# Designing a minibinder for an archaeal Roadblock/LAMTOR2 protein

The target is a Roadblock/LAMTOR2 domain-containing protein from Archaea.

Target sequence: MNDQAVQMLEKILDINENIYGVALIDGKGKVLAQTGNWDIRKDAPGVLATWNANQGSVSILGIRYIVVENIPERLIATNPTGKGHVIALTAGPAKLVVYINPAIGPTQVLNDVYMSALRLAKVL

Starting binder: QLSPEDLADLKELALSALDSLAEKYGLSDDKYDSFRRIIEEAYGEGTEAAINEYMDAWDALVAASQ

Modelled complex:
Amino acid sequence: MNDQAVQMLEKILDINENIYGVALIDGKGKVLAQTGNWDIRKDAPGVLATWNANQGSVSILGIRYIVVENIPERLIATNPTGKGHVIALTAGPAKLVVYINPAIGPTQVLNDVYMSALRLAKVL
Amino acid sequence: QLSPEDLADLKELALSALDSLAEKYGLSDDKYDSFRRIIEEAYGEGTEAAINEYMDAWDALVAASQ
């Protein structure tokens, strides 16, 4: 466990109030670090499977998200019943996965998530 | 809940995803138009039934396209 990575994940919550949860996963779906309010260890492998196989939706903690963008660098998924959004970004050898406030469009936080992924990549 | 602008942004993301799928896999005009209506109803009227139809239909469309 990288204590710096955990501290950086907690700082991501502070950078943007619309980011409600953060996890960092490796290429096999193992959660390397996560904020305490969003435990996706059971669902993280499904996030990678959906991303890699270009599947139409992913379920995290009982919420179904429709994938609206899937490229190697980025996955964006939304829950159309107003339960939130998920953005996943490549962060060096890992993937940064974030849960977004349902009250805003997910693209509003994309720059902050992207910059956070770049910062994490430098220390992983 | 969502502002009209944010709701329109979500709808636009859904429509853009459909456009990309249609371009990549060559959807017929009838199938494209039918699915576009599903998205418009989900983000327009927003009933639980319309939203559930959108989610189920999207999974099926993506699976059938691959």

Every structure here is computed, and each replacement's effect is inferred from those predictions rather than measured.

## Helix 1 and the target's strands

Trial 1. Is the p.Ala17Val/p.Asp56Ala/p.Gln66Met variant predicted to bind more strongly than the starting design?

Result: No, it appears to bind far more weakly. In the starting design, binder Ala17 rests on target Val68, Asp56 forms a salt bridge with target Arg64, and Gln66 hydrogen-bonds to the backbone of target Asn54. The variant has no reliable pose, so crowding by valine and lost polar bonds are only possible explanations. The starting design remains the template, the best design so far, on which each trial builds.

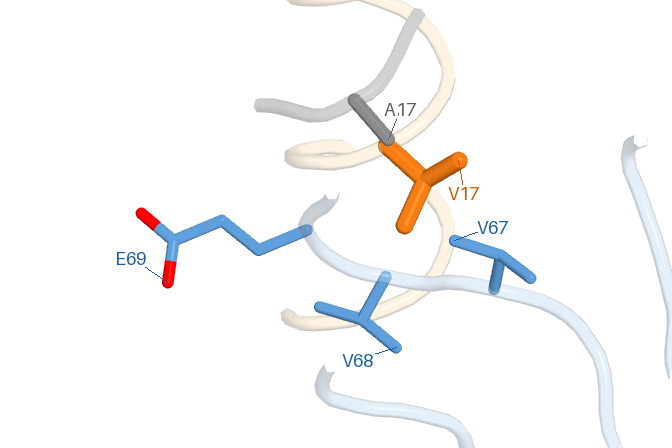
Binder p.Ala17Val beside target Val67, Val68 and Glu69, with the old side chain gray, the new one orange and the target's residues blue. In every panel, a dashed line is a polar contact in that particular model; the description keeps to bonds found in a majority of the models.

Trial 2. If p.Leu2Gln/p.Leu10Trp/p.Asp56Arg were the only difference from the template, would predicted binding stay the same?

Result: No, it would fall sharply. The binder shifts: position 10 leaves target Thr78, His85 and Pro106 for Thr81 and Gly82, and position 2 loses target Ala103 and Ile104. Binder Arg56 puts a positive charge where aspartate paired with target Arg64, a plausible but unisolated cost.

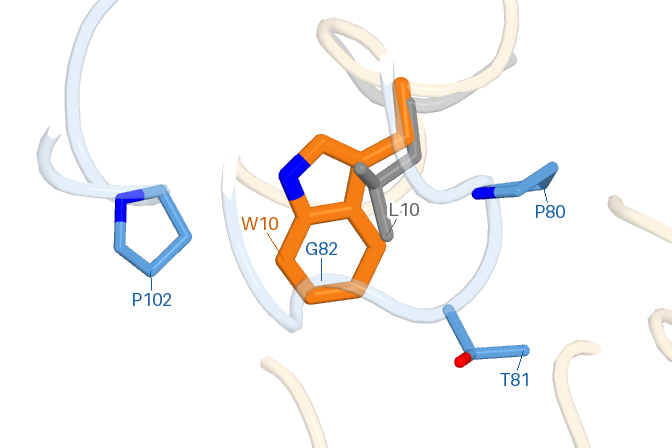
Binder p.Leu10Trp with target Pro80, Thr81, Gly82 and Pro102, the old binder overlaid on the new pose.

Trial 3. If the binder carried p.Ser16Lys/p.Ser20Leu/p.Leu21Phe, would its modelled binding get stronger?

Result: Yes, it would. None of the three original side chains holds a steady contact. Now binder Leu20 lies across target Val67, Val68 and Glu69, and Phe21 reaches target Gly56, while Lys16 stays free. The pose shifts, bringing binder Leu2 and Leu10 onto target Thr81 and Gly82. Covering more of the strand with nonpolar side chains probably helps, though the credit is shared. This variant becomes the template.

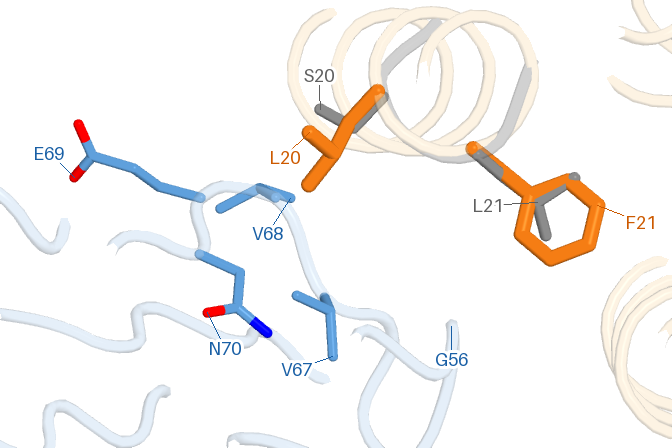
Binder p.Ser20Leu/p.Leu21Phe with target Gly56, Val67, Val68 and Glu69, the old binder overlaid on the new pose.

Trial 4. Relative to the template, is p.Leu10Tyr/p.Leu20Glu/p.Asp59Glu predicted to be a tighter or a looser binder?

Result: Looser. Binder Tyr10 finds a new hydrogen bond to the backbone of target Pro102, and Glu59 keeps aspartate's bonds to target Ser57 and Arg64. Binder Glu20, however, loses leucine's hold on the strand. A carboxylate likely suits neither the target's valines nor its acidic Glu69.

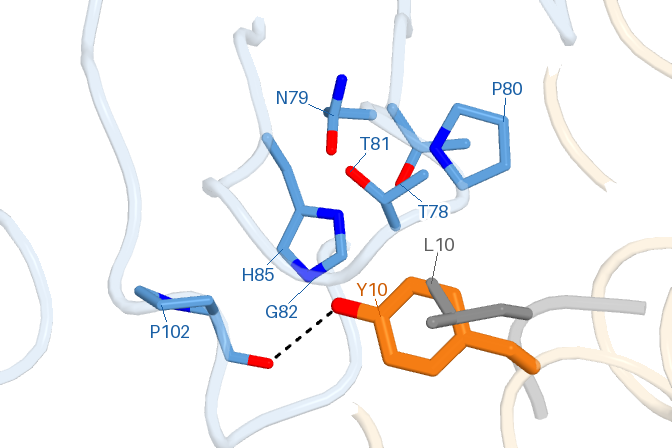
Binder p.Leu10Tyr among target Pro80, Gly82, His85 and Pro102.

## Helix 3 and the target's Pro80 loop

Trial 5. For someone weighing an order of p.Tyr54Ser, is it expected to bind better or worse than the template?

Result: Much worse. Binder Tyr54 lies against target Pro80, whereas serine makes no lasting contact. This lone replacement suggests that the position needs enough nonpolar bulk to reach the proline ring.

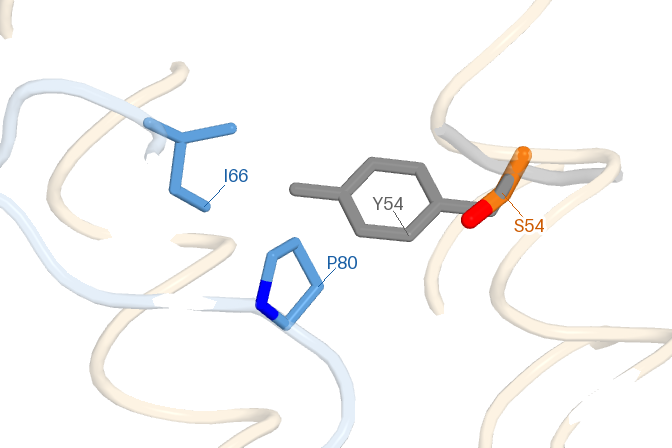
Binder p.Tyr54Ser near target Ile66 and Pro80.

Trial 6. Does p.Leu13Val/p.Ile51Met/p.Asp59Glu damage predicted binding?

Result: It does; binding suffers. Binder Met51 still touches target Pro80 and Thr81, and Glu59 still bonds to target Ser57 and Arg64. The shorter Val13 keeps target Val68 but loses Thr78, and the binder's N-terminus returns to target Ala103 and Ile104. Lost reach at position 13 may matter, but is not tested alone.

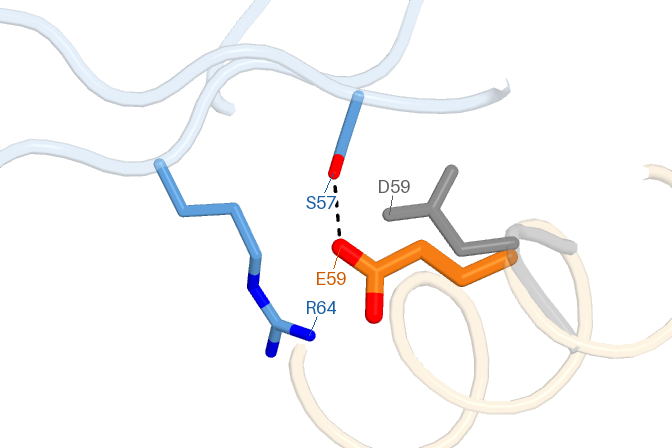
Binder p.Asp59Glu with target Ser57 and Arg64, the old binder overlaid on the new pose.

Trial 7. Is the p.Leu2Asn/p.Asn52Trp/p.Met55Tyr variant predicted to bind more strongly?

Result: No, it appears far weaker. In the template, binder Leu2 touches target Thr81, Asn52 grazes target Arg64 and Thr81, and Met55 fits against target Arg64 and Pro80. Two large rings may crowd this space, but the variant's placement is too uncertain to tell.

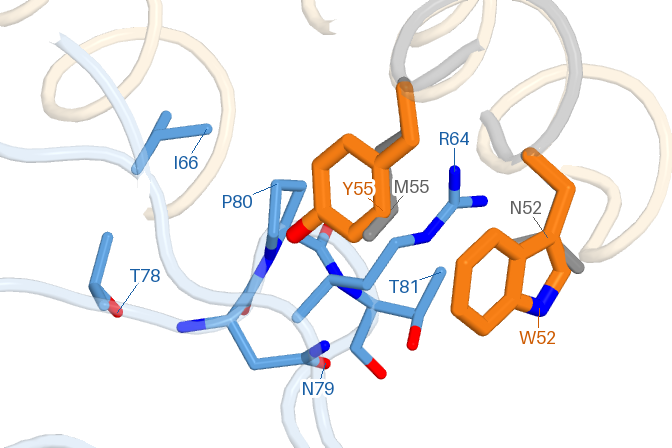
Binder p.Asn52Trp/p.Met55Tyr near target Arg64, Pro80 and Thr81, the variant overlaid on the template's pose.

Trial 8. With p.Leu2Phe/p.Glu48Thr/p.Tyr54Phe as the only difference, would modelled binding remain the same?

Result: Yes, about the same, and the template stays. Binder Phe2 keeps leucine's contact with target Thr81, and Phe54 covers target Ile66 as well as Pro80. Binder Thr48 gives up glutamate's salt bridge with target Lys83. Either that bridge and the tyrosine hydroxyl matter little, or gains offset losses.

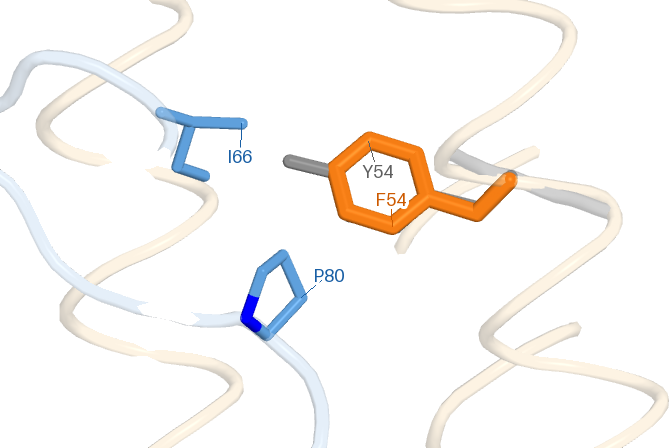
Binder p.Tyr54Phe beside target Ile66 and Pro80.

## Around the target's Asn54 loop and the binder's periphery

Trial 9. If the binder carried p.Tyr25Phe, would its predicted binding get stronger?

Result: Yes, it would. Binder Tyr25 hydrogen-bonds to the backbone of target Ala53 and Asn54. Phenylalanine instead settles against target Asn54 and Gln55, and binder Trp58 gains a hydrogen bond to target Ser57. A hydroxyl must shed water to bond at an interface, so it may have offered little net benefit here. The replacement joins the template.

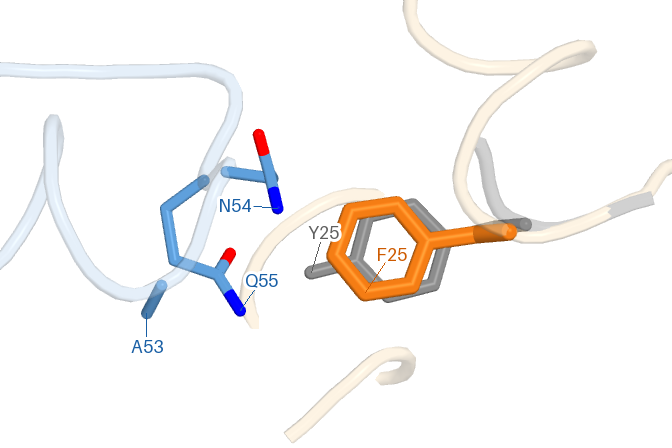
Binder p.Tyr25Phe with target Ala53, Asn54 and Gln55.

Trial 10. Is p.Ala57Lys modelled as a tighter or a looser binder than the template?

Result: Neither; predicted affinity is about level. Binder position 57, on helix 3, has no steady target contact with either side chain, which probably explains the tolerance. The template keeps alanine.

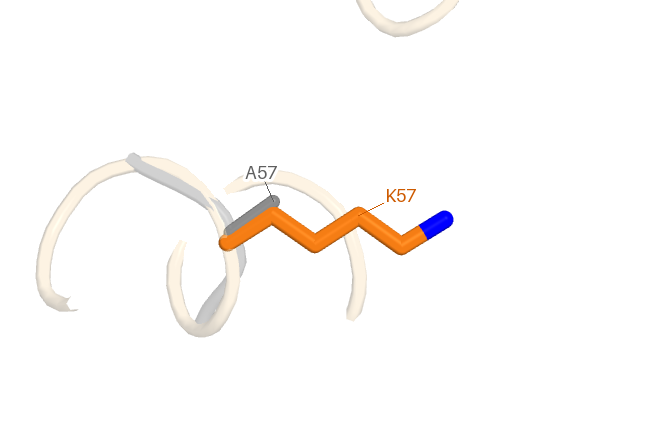
Binder p.Ala57Lys, with no target residue near enough to draw.

Trial 11. As a candidate to order, is p.Ala14Ser/p.Arg36Lys/p.Asn52Gln expected to bind better or worse?

Result: Far worse. Binder position 14 trades a faint contact with target Ile66 for one with Val68, position 36 stays clear of the target, and Gln52 only brushes target Arg64. The pose shifts, pulling binder Leu2 and Leu10 off target Thr81. The replaced residues' own contacts do not explain so large a drop.

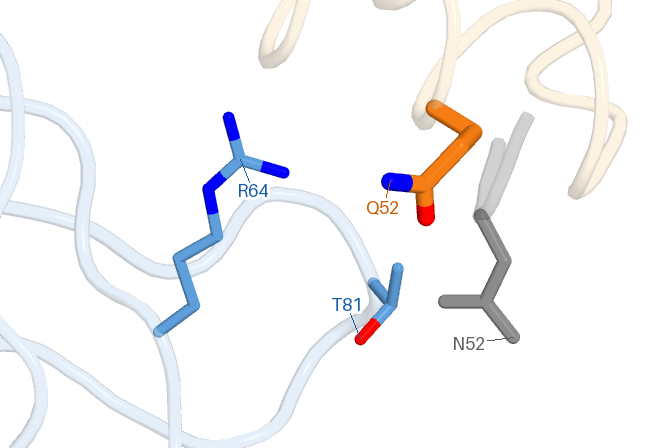
Binder p.Asn52Gln near target Arg64 and Thr81.

## The binder's side chains facing the two target loops

Trial 12. Does p.Leu27Phe/p.Tyr54Met harm computed binding?

Result: It doesn't; binding improves. Binder Met54 preserves the contact with target Pro80, so an aromatic ring appears unnecessary there. Binder position 27, in a loop, is off the interface before and after. Meanwhile, binder Phe21 takes over target Asn54 and Gln55 from Phe25. Repacking within the binder may be responsible, though neither replacement is isolated. Both enter the template.

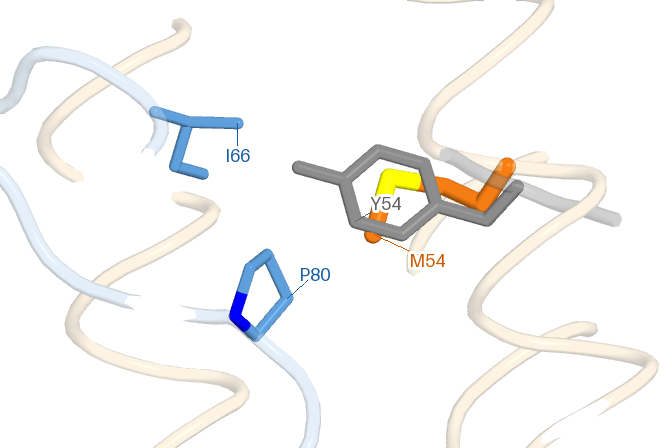
Binder p.Tyr54Met beside target Ile66 and Pro80.

Trial 13. Is the p.Tyr43Phe variant predicted to bind more strongly?

Result: No, it appears comparable. Binder Tyr43, on helix 2, hydrogen-bonds to the backbone of target Pro80, while phenylalanine hardly reaches that residue. The bond seems to add little, and the template is unchanged.

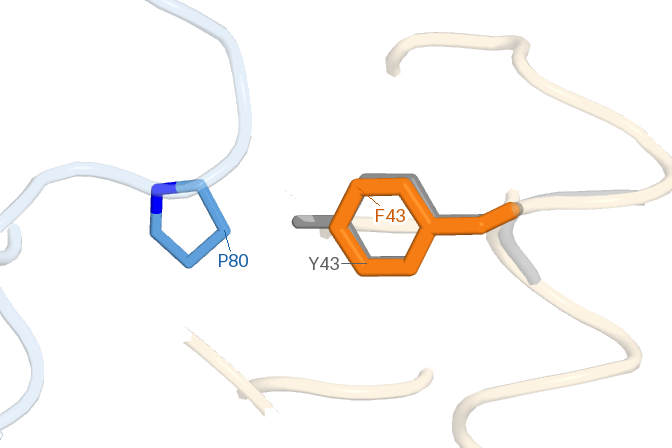
Binder p.Tyr43Phe near target Pro80.

Trial 14. If p.Met55Trp/p.Trp58Phe/p.Gln66Ser were the only difference, would predicted binding hold steady?

Result: No, it would drop steeply. Binder Trp58 covers target Gly56 and Ile66 and hydrogen-bonds to the Gly56 backbone. Phenylalanine, smaller and without the ring NH, keeps none of this. Binder Ser66 loses glutamine's backbone bonds to target Ala53 and Asn54, and Trp55 swaps target Arg64 for Ile66 as Met54 leaves target Pro80. Any of these could contribute.

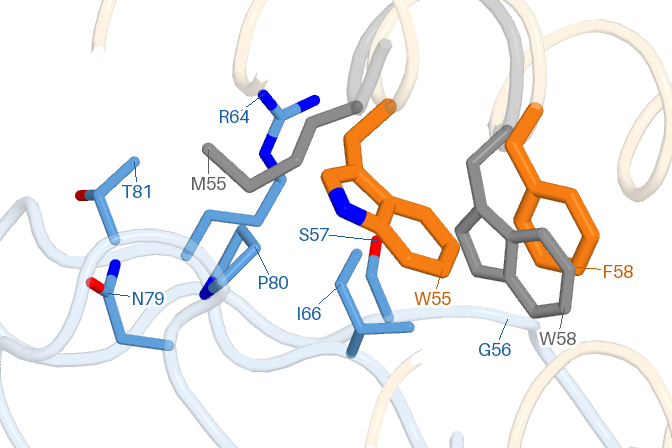
Binder p.Met55Trp/p.Trp58Phe with target Gly56, Arg64, Ile66 and Pro80.

Trial 15. If the binder carried p.Phe21His/p.Ile51His, would its modelled binding strengthen?

Result: No, it would weaken greatly. Binder Phe21 spans target Asn54, Gln55, Gly56 and Val67, but histidine only skims Val67. Binder His51 keeps target Thr81 and loses Pro80. A polar ring seems a poor substitute for hydrocarbon at one or both sites.

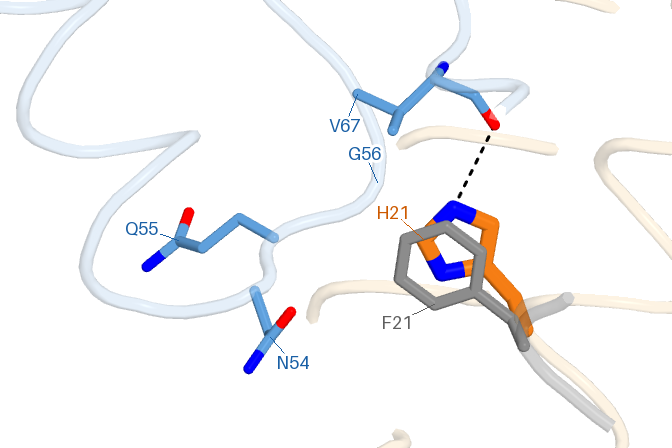
Binder p.Phe21His with target Asn54, Gln55, Gly56 and Val67.

Trial 16. Is p.Leu13Ser/p.Ala17Asn/p.Val62Met predicted to bind more tightly or more loosely than the template?

Result: Far more loosely, with no dependable pose. In the template, binder Leu13 touches target Thr78 and Pro106, Ala17 sits against target Ile66 and Val68, and Val62 meets target Gly56. Making the first two polar plausibly spoils a nonpolar contact surface, and methionine may add crowding.

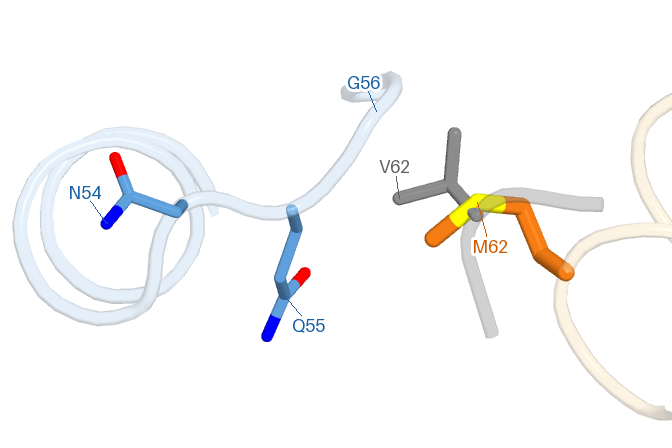
Binder p.Val62Met near target Asn54, Gln55 and Gly56, the variant overlaid on the template's pose.

Trial 17. Would an order of p.Ile51Lys be expected to yield a better or a worse binder?

Result: A much worse one. Like isoleucine, binder Lys51 touches target Pro80 and Thr81, yet the pose shifts and binder Leu2 and Leu10 leave that loop. This replacement alone causes the drop, perhaps because a flexible, charged chain fits the site less well than compact isoleucine.

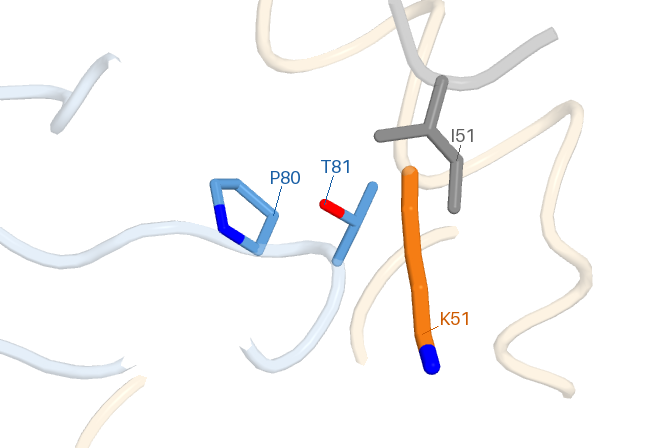
Binder p.Ile51Lys beside target Pro80 and Thr81.

Trial 18. Does p.Phe21Asn/p.Glu48Leu damage predicted binding?

Result: It does, severely. Binder Asn21 retains only a glancing contact with target Asn54, and the pose shifts. Binder Leu48 still touches target Thr81 but cannot pair with target Lys83. Since that bridge disappeared without net cost in trial 8, losing the phenylalanine is the likelier cause.

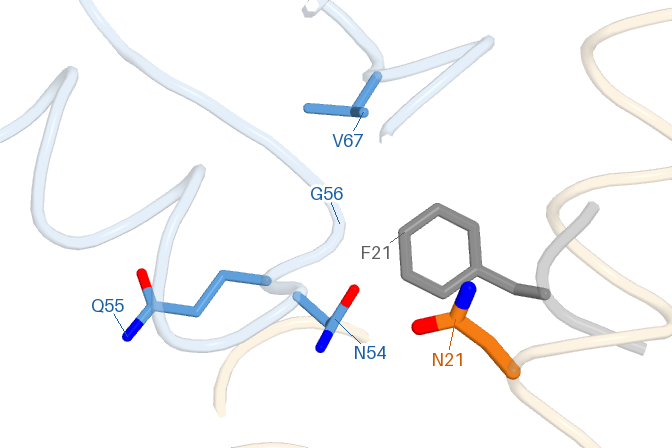
Binder p.Phe21Asn with target Asn54, Gln55, Gly56 and Val67.

## What this target wants

The best design is the template from trial 12, carrying p.Ser16Lys/p.Ser20Leu/p.Leu21Phe/p.Tyr25Phe/p.Leu27Phe/p.Tyr54Met. It has a confidently modelled interface and is predicted to bind far better than the starting design.

Final binder: QLSPEDLADLKELALKALDLFAEKFGFSDDKYDSFRRIIEEAYGEGTEAAINEMMDAWDALVAASQ

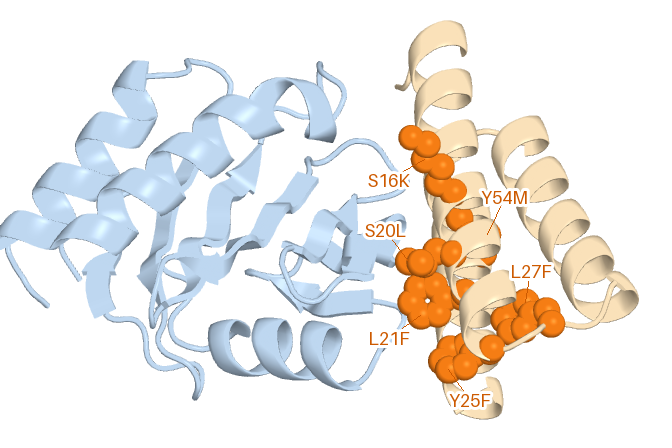
The whole final complex, with the target pale blue, the binder pale orange and side chains that differ from the start as orange spheres.

The predictions favor nonpolar coverage of the target's Ile66 to Glu69 strand and two nearby loops. On binder helix 1, that means small Ala17 and larger Leu20 on the strand, Leu13 reaching target Thr78, and Phe21 against the target's Asn54 to Gly56 loop. Phenylalanine is preferred over tyrosine at binder position 25.

The target's Pro80 loop favors isoleucine at binder position 51 and a sizeable, largely nonpolar side chain at 54, with Met55 alongside. Binder Trp58 combines packing with a backbone hydrogen bond at target Gly56, while Asp56 and Asp59 complement target Arg64. Support for many of these choices comes only from combined replacements.

The clearest things to avoid are lysine at binder position 51 and serine at 54. Polar side chains at 13, 17, 20 or 21 and large rings at 52 or 55 also appear only in variants predicted to bind more weakly. Binder position 57 and the Tyr43 hydroxyl seem to leave room for change.